User: How does this nanobody sit on its target, a NUDIX hydrolase from Edaphocola?

Target: MSTLFNVRVYGIVINEQQEVLLSEEQYGKHHFVKFPGGGLDYGEGAIECIHREFEEELCLRIKHCTHFYTTDFFQKSMMDDTQIISIYYIVELEEGQEIPAHSDTGILYFHPINESLESKLSLPIDKVVGRMLENKV

Starting nanobody: QVQLQESGGGLVQAGGSLRLSCAASGSIAGFIMLTWYRQAPGKQREWVATMLGNGRTFYASSVEGRFTLSRDNAKNTVYLQMNSLKPEDTAVYYCNLLENDGDYWGQGTQVTVSS

Predicted structure:
Amino acid sequence: MSTLFNVRVYGIVINEQQEVLLSEEQYGKHHFVKFPGGGLDYGEGAIECIHREFEEELCLRIKHCTHFYTTDFFQKSMMDDTQIISIYYIVELEEGQEIPAHSDTGILYFHPINESLESKLSLPIDKVVGRMLENKV
Amino acid sequence: QVQLQESGGGLVQAGGSLRLSCAASGSIAGFIMLTWYRQAPGKQREWVATMLGNGRTFYASSVEGRFTLSRDNAKNTVYLQMNSLKPEDTAVYYCNLLENDGDYWGQGTQVTVSS
């Protein structure tokens, strides 16, 4: 039994049409629609993490990010026996970049921020964030 | 299993105040979010205000500065204090409680603001 924490850092990218960038990923037998991001590595902070994840996985450079939400309730991983802490940033991208249709981990696309967003997201904590965006939190 | 009951609605003149209550049948110490929505006849349901489990509060721009959320864990109740009421605030107000096991909704309470 693992007693480890799994810290995840995600970016919320909203375009001028009020659509949010989602990542549709396949992970073994599991299929997820989620916000782009990934695990925090030892030796980096959360801001370094989101920059690294965006550059490595999406080939995107971040101009500015602002903390949005960090989970404040117990969240257990669906994949293993770790406890998850999820950190979300609003991300402003550097200008002049093309968002790829594919990443190393899945398919990227913009989805409207409307009442269908929460249901589109796969993971419980992402649904909470989706509802916050729908409610313009 | 949580049940919610809104109360505190009624008829009030413009500029007046009301305090709505969302009382839960069980403990609210562990909720993720408690949200007030409102719906006027013929209109879509509108988000009003949200309290996160850690006590942080957020408000729609149309009510910010006039409405205030507060919490009484001993009574398992969240309040919405509504000041400087306008005719546009007329609606049925609903509370929603989000916990790890899903959503819970109250039946709503009518607020009518006359001018």
């Amino acid at each position: 039994m693992s007693t480890l924490f799994n810290v995840r850092v995600y970016g919320i990218v909203i375009n001028e049409q009020q659509e949010v960038l989602l990542s549709e990923e396949q992970y073994g037998k599991h299929h997820f629609v989620k916000f782009p991001g990934g695990g925090l590595d030892y030796g980096e902070g959360a801001i370094e993490c989101i920059h690294r994840e965006f550059e490595e996985e999406l080939c995107l450079r971040i101009k500015h990010c602002t903390h949005f939400y960090t989970t404040d309730f117990f969240q257990k991983s669906m994949m293993d026996d770790t406890q998850i802490i999820s950190i979300y940033y609003i991300v402003e991208l550097e200008e002049g970049q093309e968002i790829p249709a594919h990443s190393d981990t899945g398919i990227l696309y913009f989805h409207p921020i409307n009442e269908s967003l929460e249901s589109k997201l796969s993971l419980p904590i992402d649904k909470v964030v989706g509802r916050m965006l729908e409610n313009k939190v | 299993q949580v049940q919610l009951q809104e109360s505190g609605g009624g008829l009030v003149q413009a500029g007046g105040s009301l305090r709505l209550s969302c009382a839960a049948s069980g403990s609210i110490a562990g909720f993720i979010m408690l949200t007030w929505y409102r719906q006027a006849p013929g209109k879509q349901r509108e988000w009003v205000a949200t309290m996160l489990g850690n006590g942080r509060t957020f408000y729609a721009s149309s009510v910010e500065g006039r409405f205030t959320l507060s919490r009484d864990n001993a009574k398992n109740t969240v309040y919405l204090q509504m000041n400087s009421l306008k005719p546009e605030d007329t609606a049925v107000y609903y509370c929603n409680l989000l916990e790890n096991d899903g959503d819970y909704w109250g039946q709503g309470t009518q607020v009518t603001v006359s001018s």

Advisor: All structures and outcomes here are computed predictions, with no assay behind them. Numbering is sequential along each chain, not by an antibody scheme.

The interface centres on a target helix, whose Arg131 meets the binder's Met33 in CDR1 and Asn96, Leu98 and Asp103 in CDR3. Binder Ile32 lies against target Phe73 and Val128, and framework Trp47 against target Asn135 and Lys136. CDR2 reaches target Asp72, Met132 and Val137.

User: With that as the parent sequence, what does the step R56N/L98I do to the binder?

Advisor: Arg56 in CDR2 grazes target Phe68 and Tyr69, while Leu98 rests against target Arg131. The variant scores below the parent sequence. It has no reliable pose, so its contacts cannot explain why.

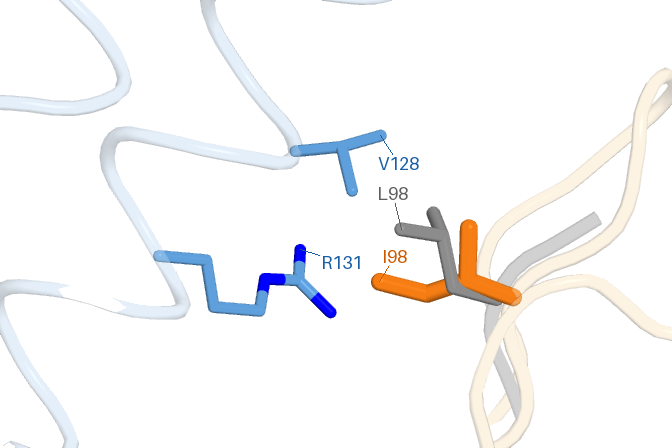
L98I overlaid on the parent's pose, with the old side chain gray, the new one orange, and target Val128 and Arg131 blue. In every panel, a dashed line is a polar contact in that particular model; only those that persist from model to model count as bonds in the text.

User: What about M33K/N54Y?

Advisor: Met33 touches target Arg131 and Met132, and Asn54 in CDR2 hydrogen-bonds to target Asp72. Predicted affinity falls. The new contacts are uncertain, but lysine may be repelled by the target's arginine.

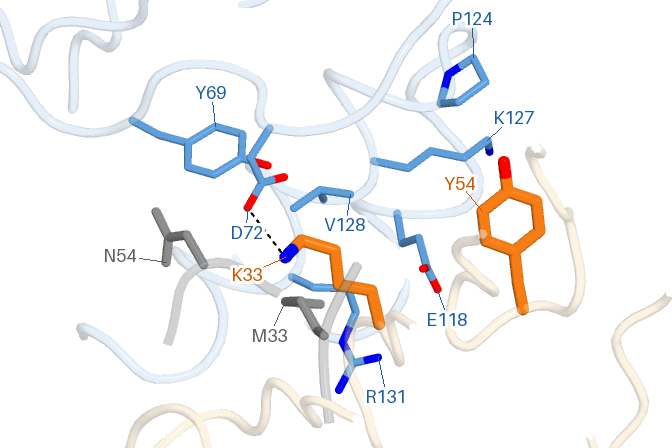
M33K/N54Y, with target residues including Asp72, Val128 and Arg131.

User: And N54H/L98G?

Advisor: This replaces the partner of target Asp72 and the leucine against target Arg131. It is expected to hurt greatly. No dependable pose emerges, though glycine plausibly removes packing and loosens CDR3.

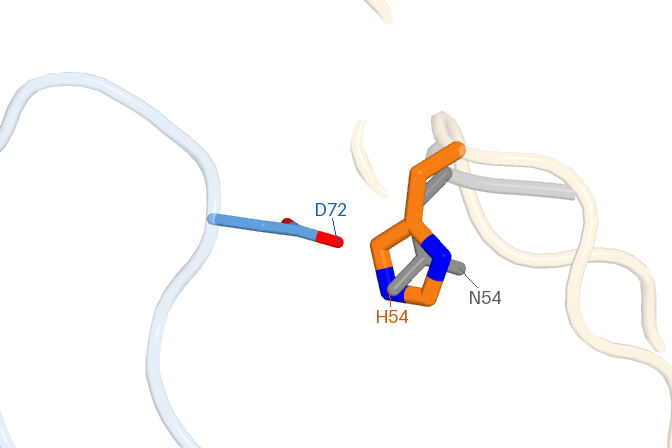
N54H beside target Asp72, overlaid on the parent's pose.

User: How does L52I/N100D fare?

Advisor: Leu52 in CDR2 leans on target Met132, and Asn100 in CDR3 brushes target Phe73 and Phe74. The pair is far inferior by the score. Its placement is unresolved, but a negative charge could be costly beside those aromatic rings.

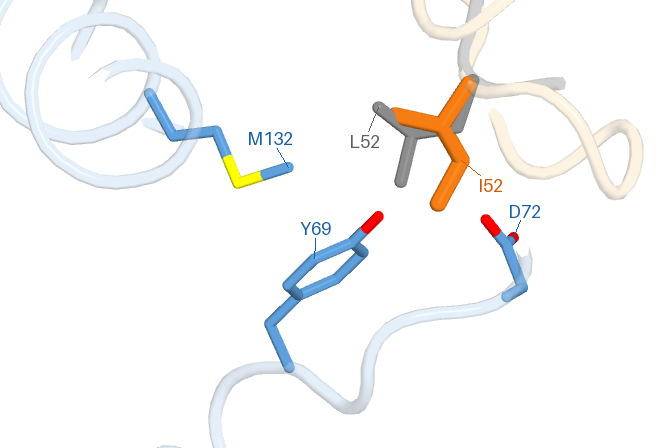
L52I overlaid near target Tyr69, Asp72 and Met132.

User: What happens with L52F/N54R?

Advisor: The old CDR2 residues meet target Met132 and Asp72, respectively. Predicted affinity falls sharply. Arginine could in principle pair with aspartate, but no trustworthy pose supports that, and the larger side chains may crowd the site.

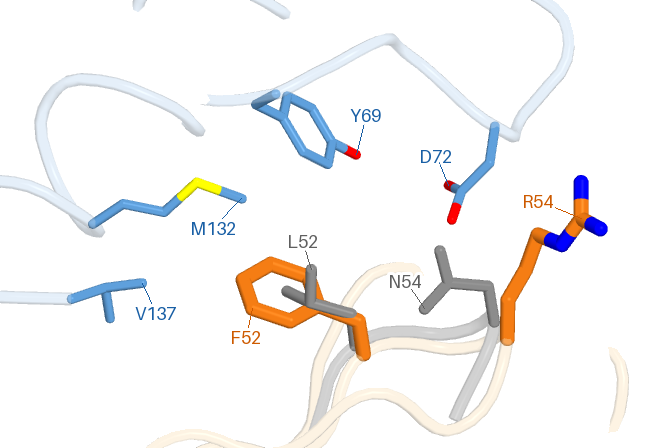
L52F/N54R overlaid near target Tyr69, Asp72, Met132 and Val137.

User: And M33V/L98Q?

Advisor: Both old side chains lie against target Arg131, with Met33 also reaching target Met132. The variant scores far below the parent sequence and cannot be placed reliably. Shortening one and making the other polar may weaken the nonpolar cover over this helix.

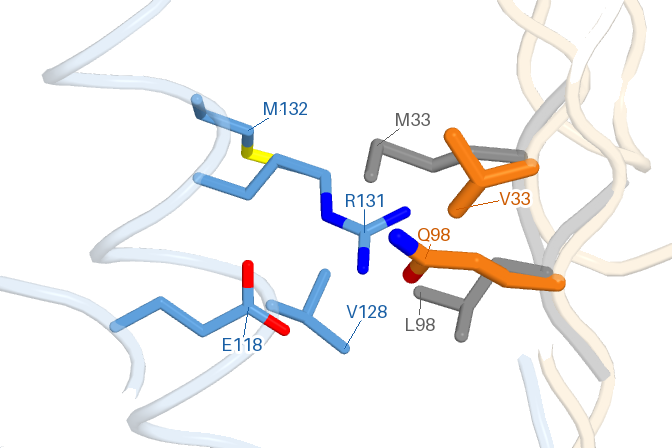
M33V/L98Q overlaid near target Glu118, Val128, Arg131 and Met132.

User: What does F58Y/D103G do?

Advisor: Phe58 in CDR2 touches target Val137, and Asp103 forms a salt bridge with target Arg131. This step is expected to hurt badly. The pose is uncertain; losing the charge pair is a likely cause, though neither change is tested alone.

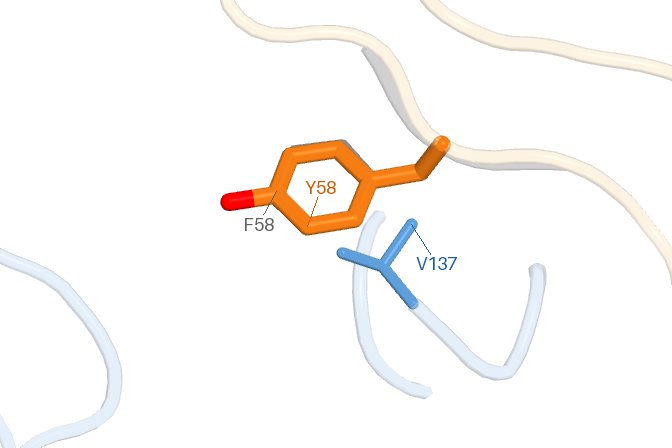
F58Y overlaid beside target Val137.

User: And N96K/D103S?

Advisor: Asn96 hydrogen-bonds to target Arg131, alongside the salt bridge from Asp103. Predicted affinity falls steeply. No clear arrangement emerges, but removing a negative charge and adding a positive one probably suits that arginine poorly.

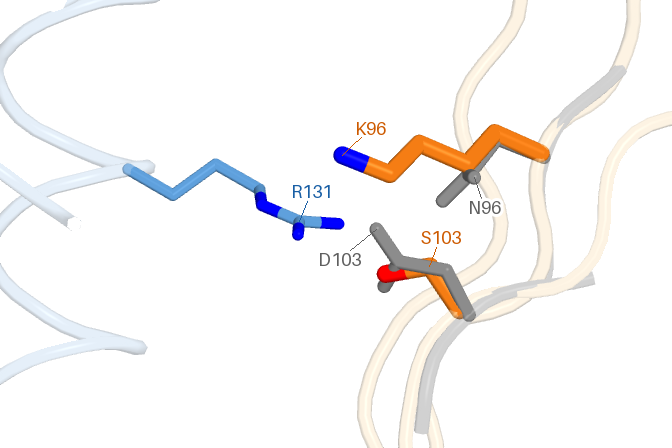
N96K/D103S overlaid beside target Arg131.

User: What about G53N/N100L?

Advisor: Gly53 in CDR2 has no consistent target contact, and Asn100 only skims target Phe73 and Phe74. The variant scores far above the starting design and becomes the parent sequence.

Leu100 settles against target Phe73 and Pro124, while Asn53 finds no steady partner. Elsewhere, binder Tyr37 gains a hydrogen bond to target Asn135, and binder Leu52 loses contact with target Met132. Leucine plausibly suits the nonpolar rings of phenylalanine and proline, although Asn53 could contribute by shaping its loop.

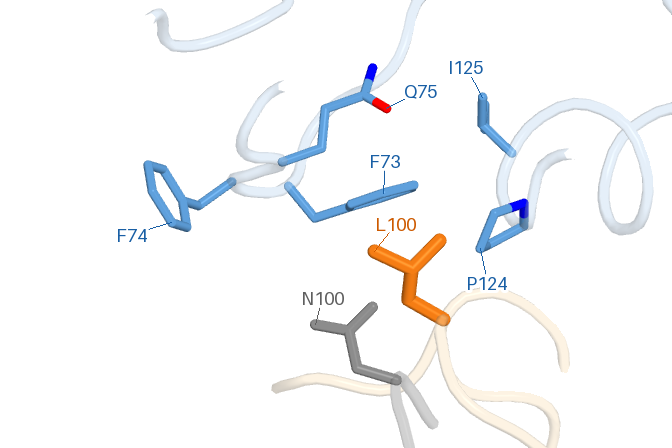
N100L with target Phe73, Phe74, Gln75, Pro124 and Ile125.

User: How does T35Q/L98E compare with that parent?

Advisor: Thr35 in CDR1 lightly touches target Asn135, and Leu98 now contacts target Val128 as well as Arg131. The result is far inferior by the score. Its contacts are unresolved, but burying glutamate's charge beside valine might outweigh any attraction to arginine.

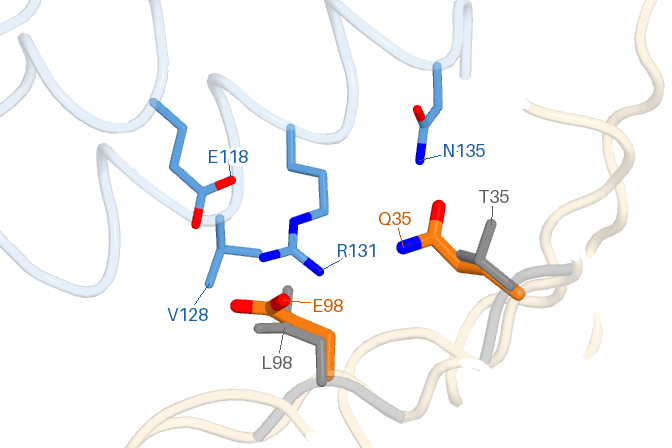
T35Q/L98E overlaid near target Glu118, Val128, Arg131 and Asn135.

User: And N54Y/L98K?

Advisor: Asn54 now only grazes target Asp72, while Leu98 covers target Val128 and Arg131. Predicted affinity falls a long way, with no credible pose. Lysine may disturb the packing while bringing like charges together.

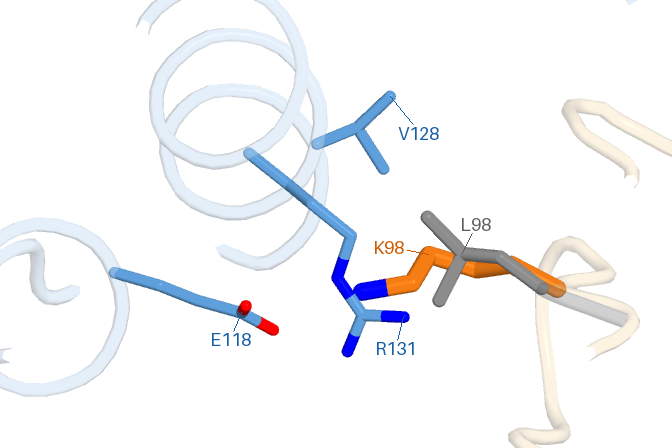
L98K overlaid near target Glu118, Val128 and Arg131.

User: What comes of F58M/L98E?

Advisor: Phe58 rests on target Val137, and Leu98 on target Val128 and Arg131. The pair scores far below the parent sequence. Its placement is doubtful, and suspicion again falls on exchanging a nonpolar leucine for a charge.

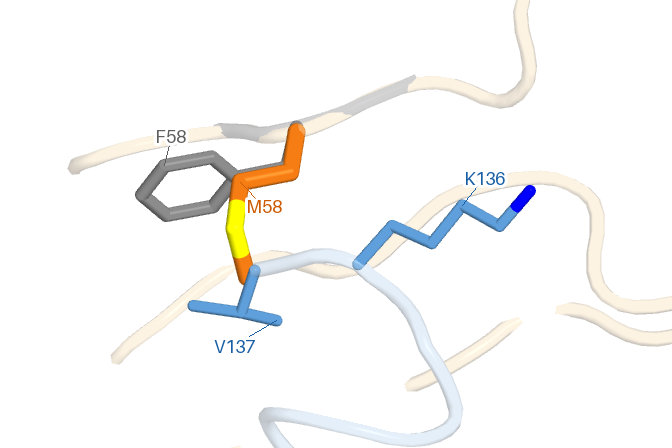
F58M overlaid near target Lys136 and Val137.

User: And F58M/L100N?

Advisor: Phe58 meets target Val137, and Leu100 meets target Phe73 and Pro124. Predicted affinity is about level, and the parent sequence is kept.

The binder shifts. Met58 lies against target Arg131, Met132 and Asn135, while Asn100 hydrogen-bonds to the backbone of target Phe74 and Lys76. Binder Ile32 trades target Val128 for Pro124, binder Met33 trades target Met132 for Glu118 and Lys127, and binder Tyr37 loses its hydrogen bond.

The new contacts may offset the lost ones, so Leu100 appears dispensable in this setting. Tolerance of Met58 here also points toward L98E as the previous step's main problem.

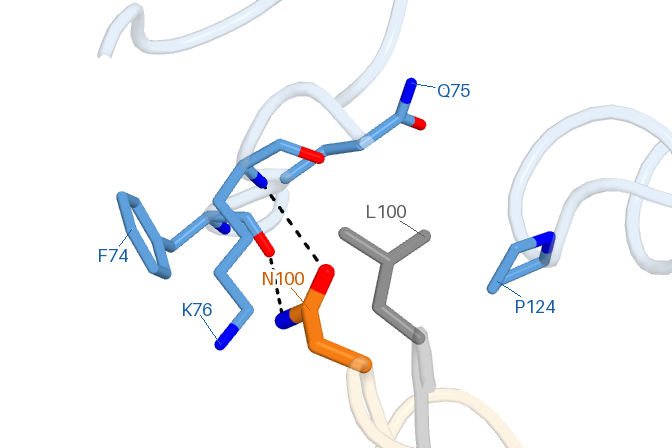
L100N near target Phe74, Gln75, Lys76 and Pro124, with the parent overlaid on the new pose.

User: What does F58R/D101Y do?

Advisor: Phe58 touches target Val137, while Asp101 in CDR3 has no lasting contact. This variant is superior by the score and becomes the parent sequence.

Arg58 keeps the contact with target Val137, presumably through its hydrocarbon stem, and Tyr101 lies against target Pro124. Framework Arg45 gains a salt bridge to target Glu115, and binder Leu52 now meets target Met132 and Val137. Aromatic rings often fit well against proline, which may explain part of the gain, but the two changes' effects cannot be separated.

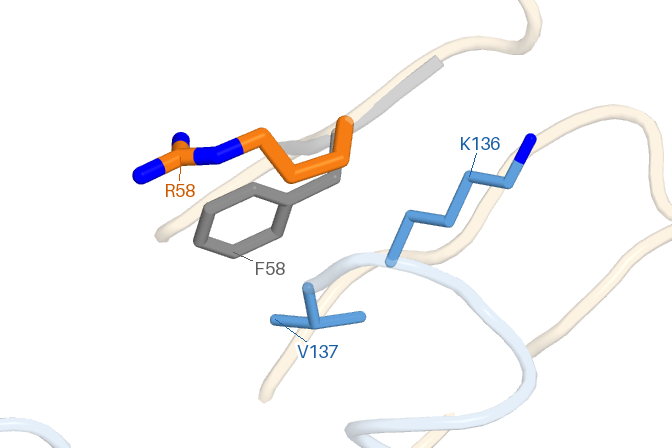
F58R with target Lys136 and Val137.

User: How about L98V/L100Y?

Advisor: Leu98 sits against target Val128 and Arg131, and Leu100 against target Phe73, Pro124 and Ile125. These changes are expected to hurt severely. The pose is unreliable, but valine may be too short for its site, or tyrosine too bulky.

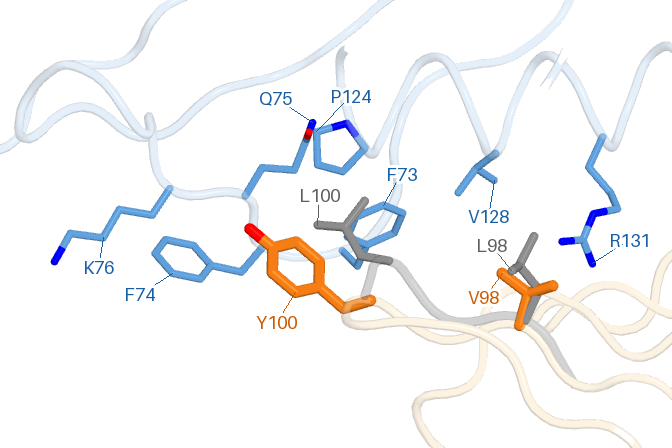
L98V/L100Y overlaid near target residues including Phe73, Pro124, Val128 and Arg131.

User: And L98V/L100Q?

Advisor: The same leucines are replaced, at target Val128 and Arg131 and at the patch around target Pro124. The variant scores far below the parent sequence, without a convincing pose. The shared valine could be responsible, though polar glutamine may also fit poorly.

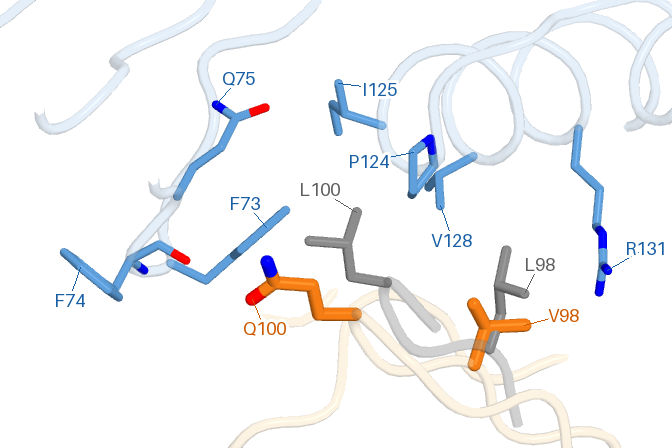
L98V/L100Q with target residues including Phe73, Pro124, Ile125, Val128 and Arg131.

User: Which design comes out best overall?

Advisor: The one carrying G53N/F58R/N100L/D101Y. It scores far above the start, and its predicted interface is moderately confident.

Final nanobody: QVQLQESGGGLVQAGGSLRLSCAASGSIAGFIMLTWYRQAPGKQREWVATMLNNGRTRYASSVEGRFTLSRDNAKNTVYLQMNSLKPEDTAVYYCNLLELYGDYWGQGTQVTVSS

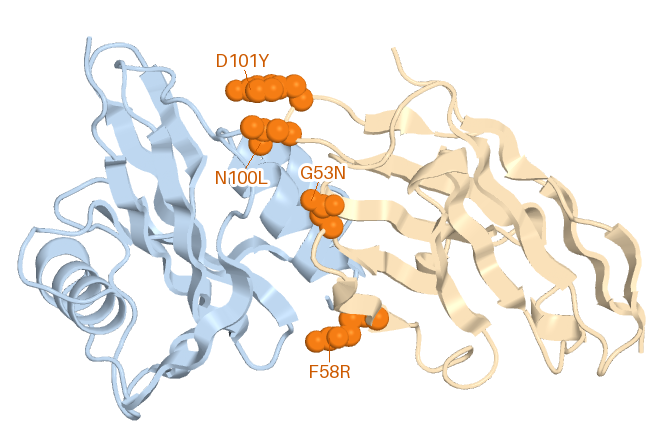
The final complex, with the target pale blue, the binder pale orange, and side chains that differ from the start as orange spheres.

User: What does this target want from a binder?

Advisor: The predictions favor surrounding target Arg131 with a negative charge from Asp103, a hydrogen bond from Asn96, and nonpolar packing from Met33 and Leu98. They also favor covering target Phe73, Pro124, Ile125 and Val128 with nonpolar or aromatic side chains, here Ile32, Leu100 and Tyr101. Near the target's C-terminus, binder Tyr37 and Thr50 hydrogen-bond to Asn135, while binder Trp47, Leu52 and Arg58 supply packing. Position 58 appears to accept several long or bulky side chains.

The predictions disfavor adding positive charge near target Arg131, removing its salt bridge, or replacing binder Leu98. Variants altering binder Met33, Leu52 or Asn54 also score below their parents. Every step pairs two changes, so these preferences at single positions remain inferences.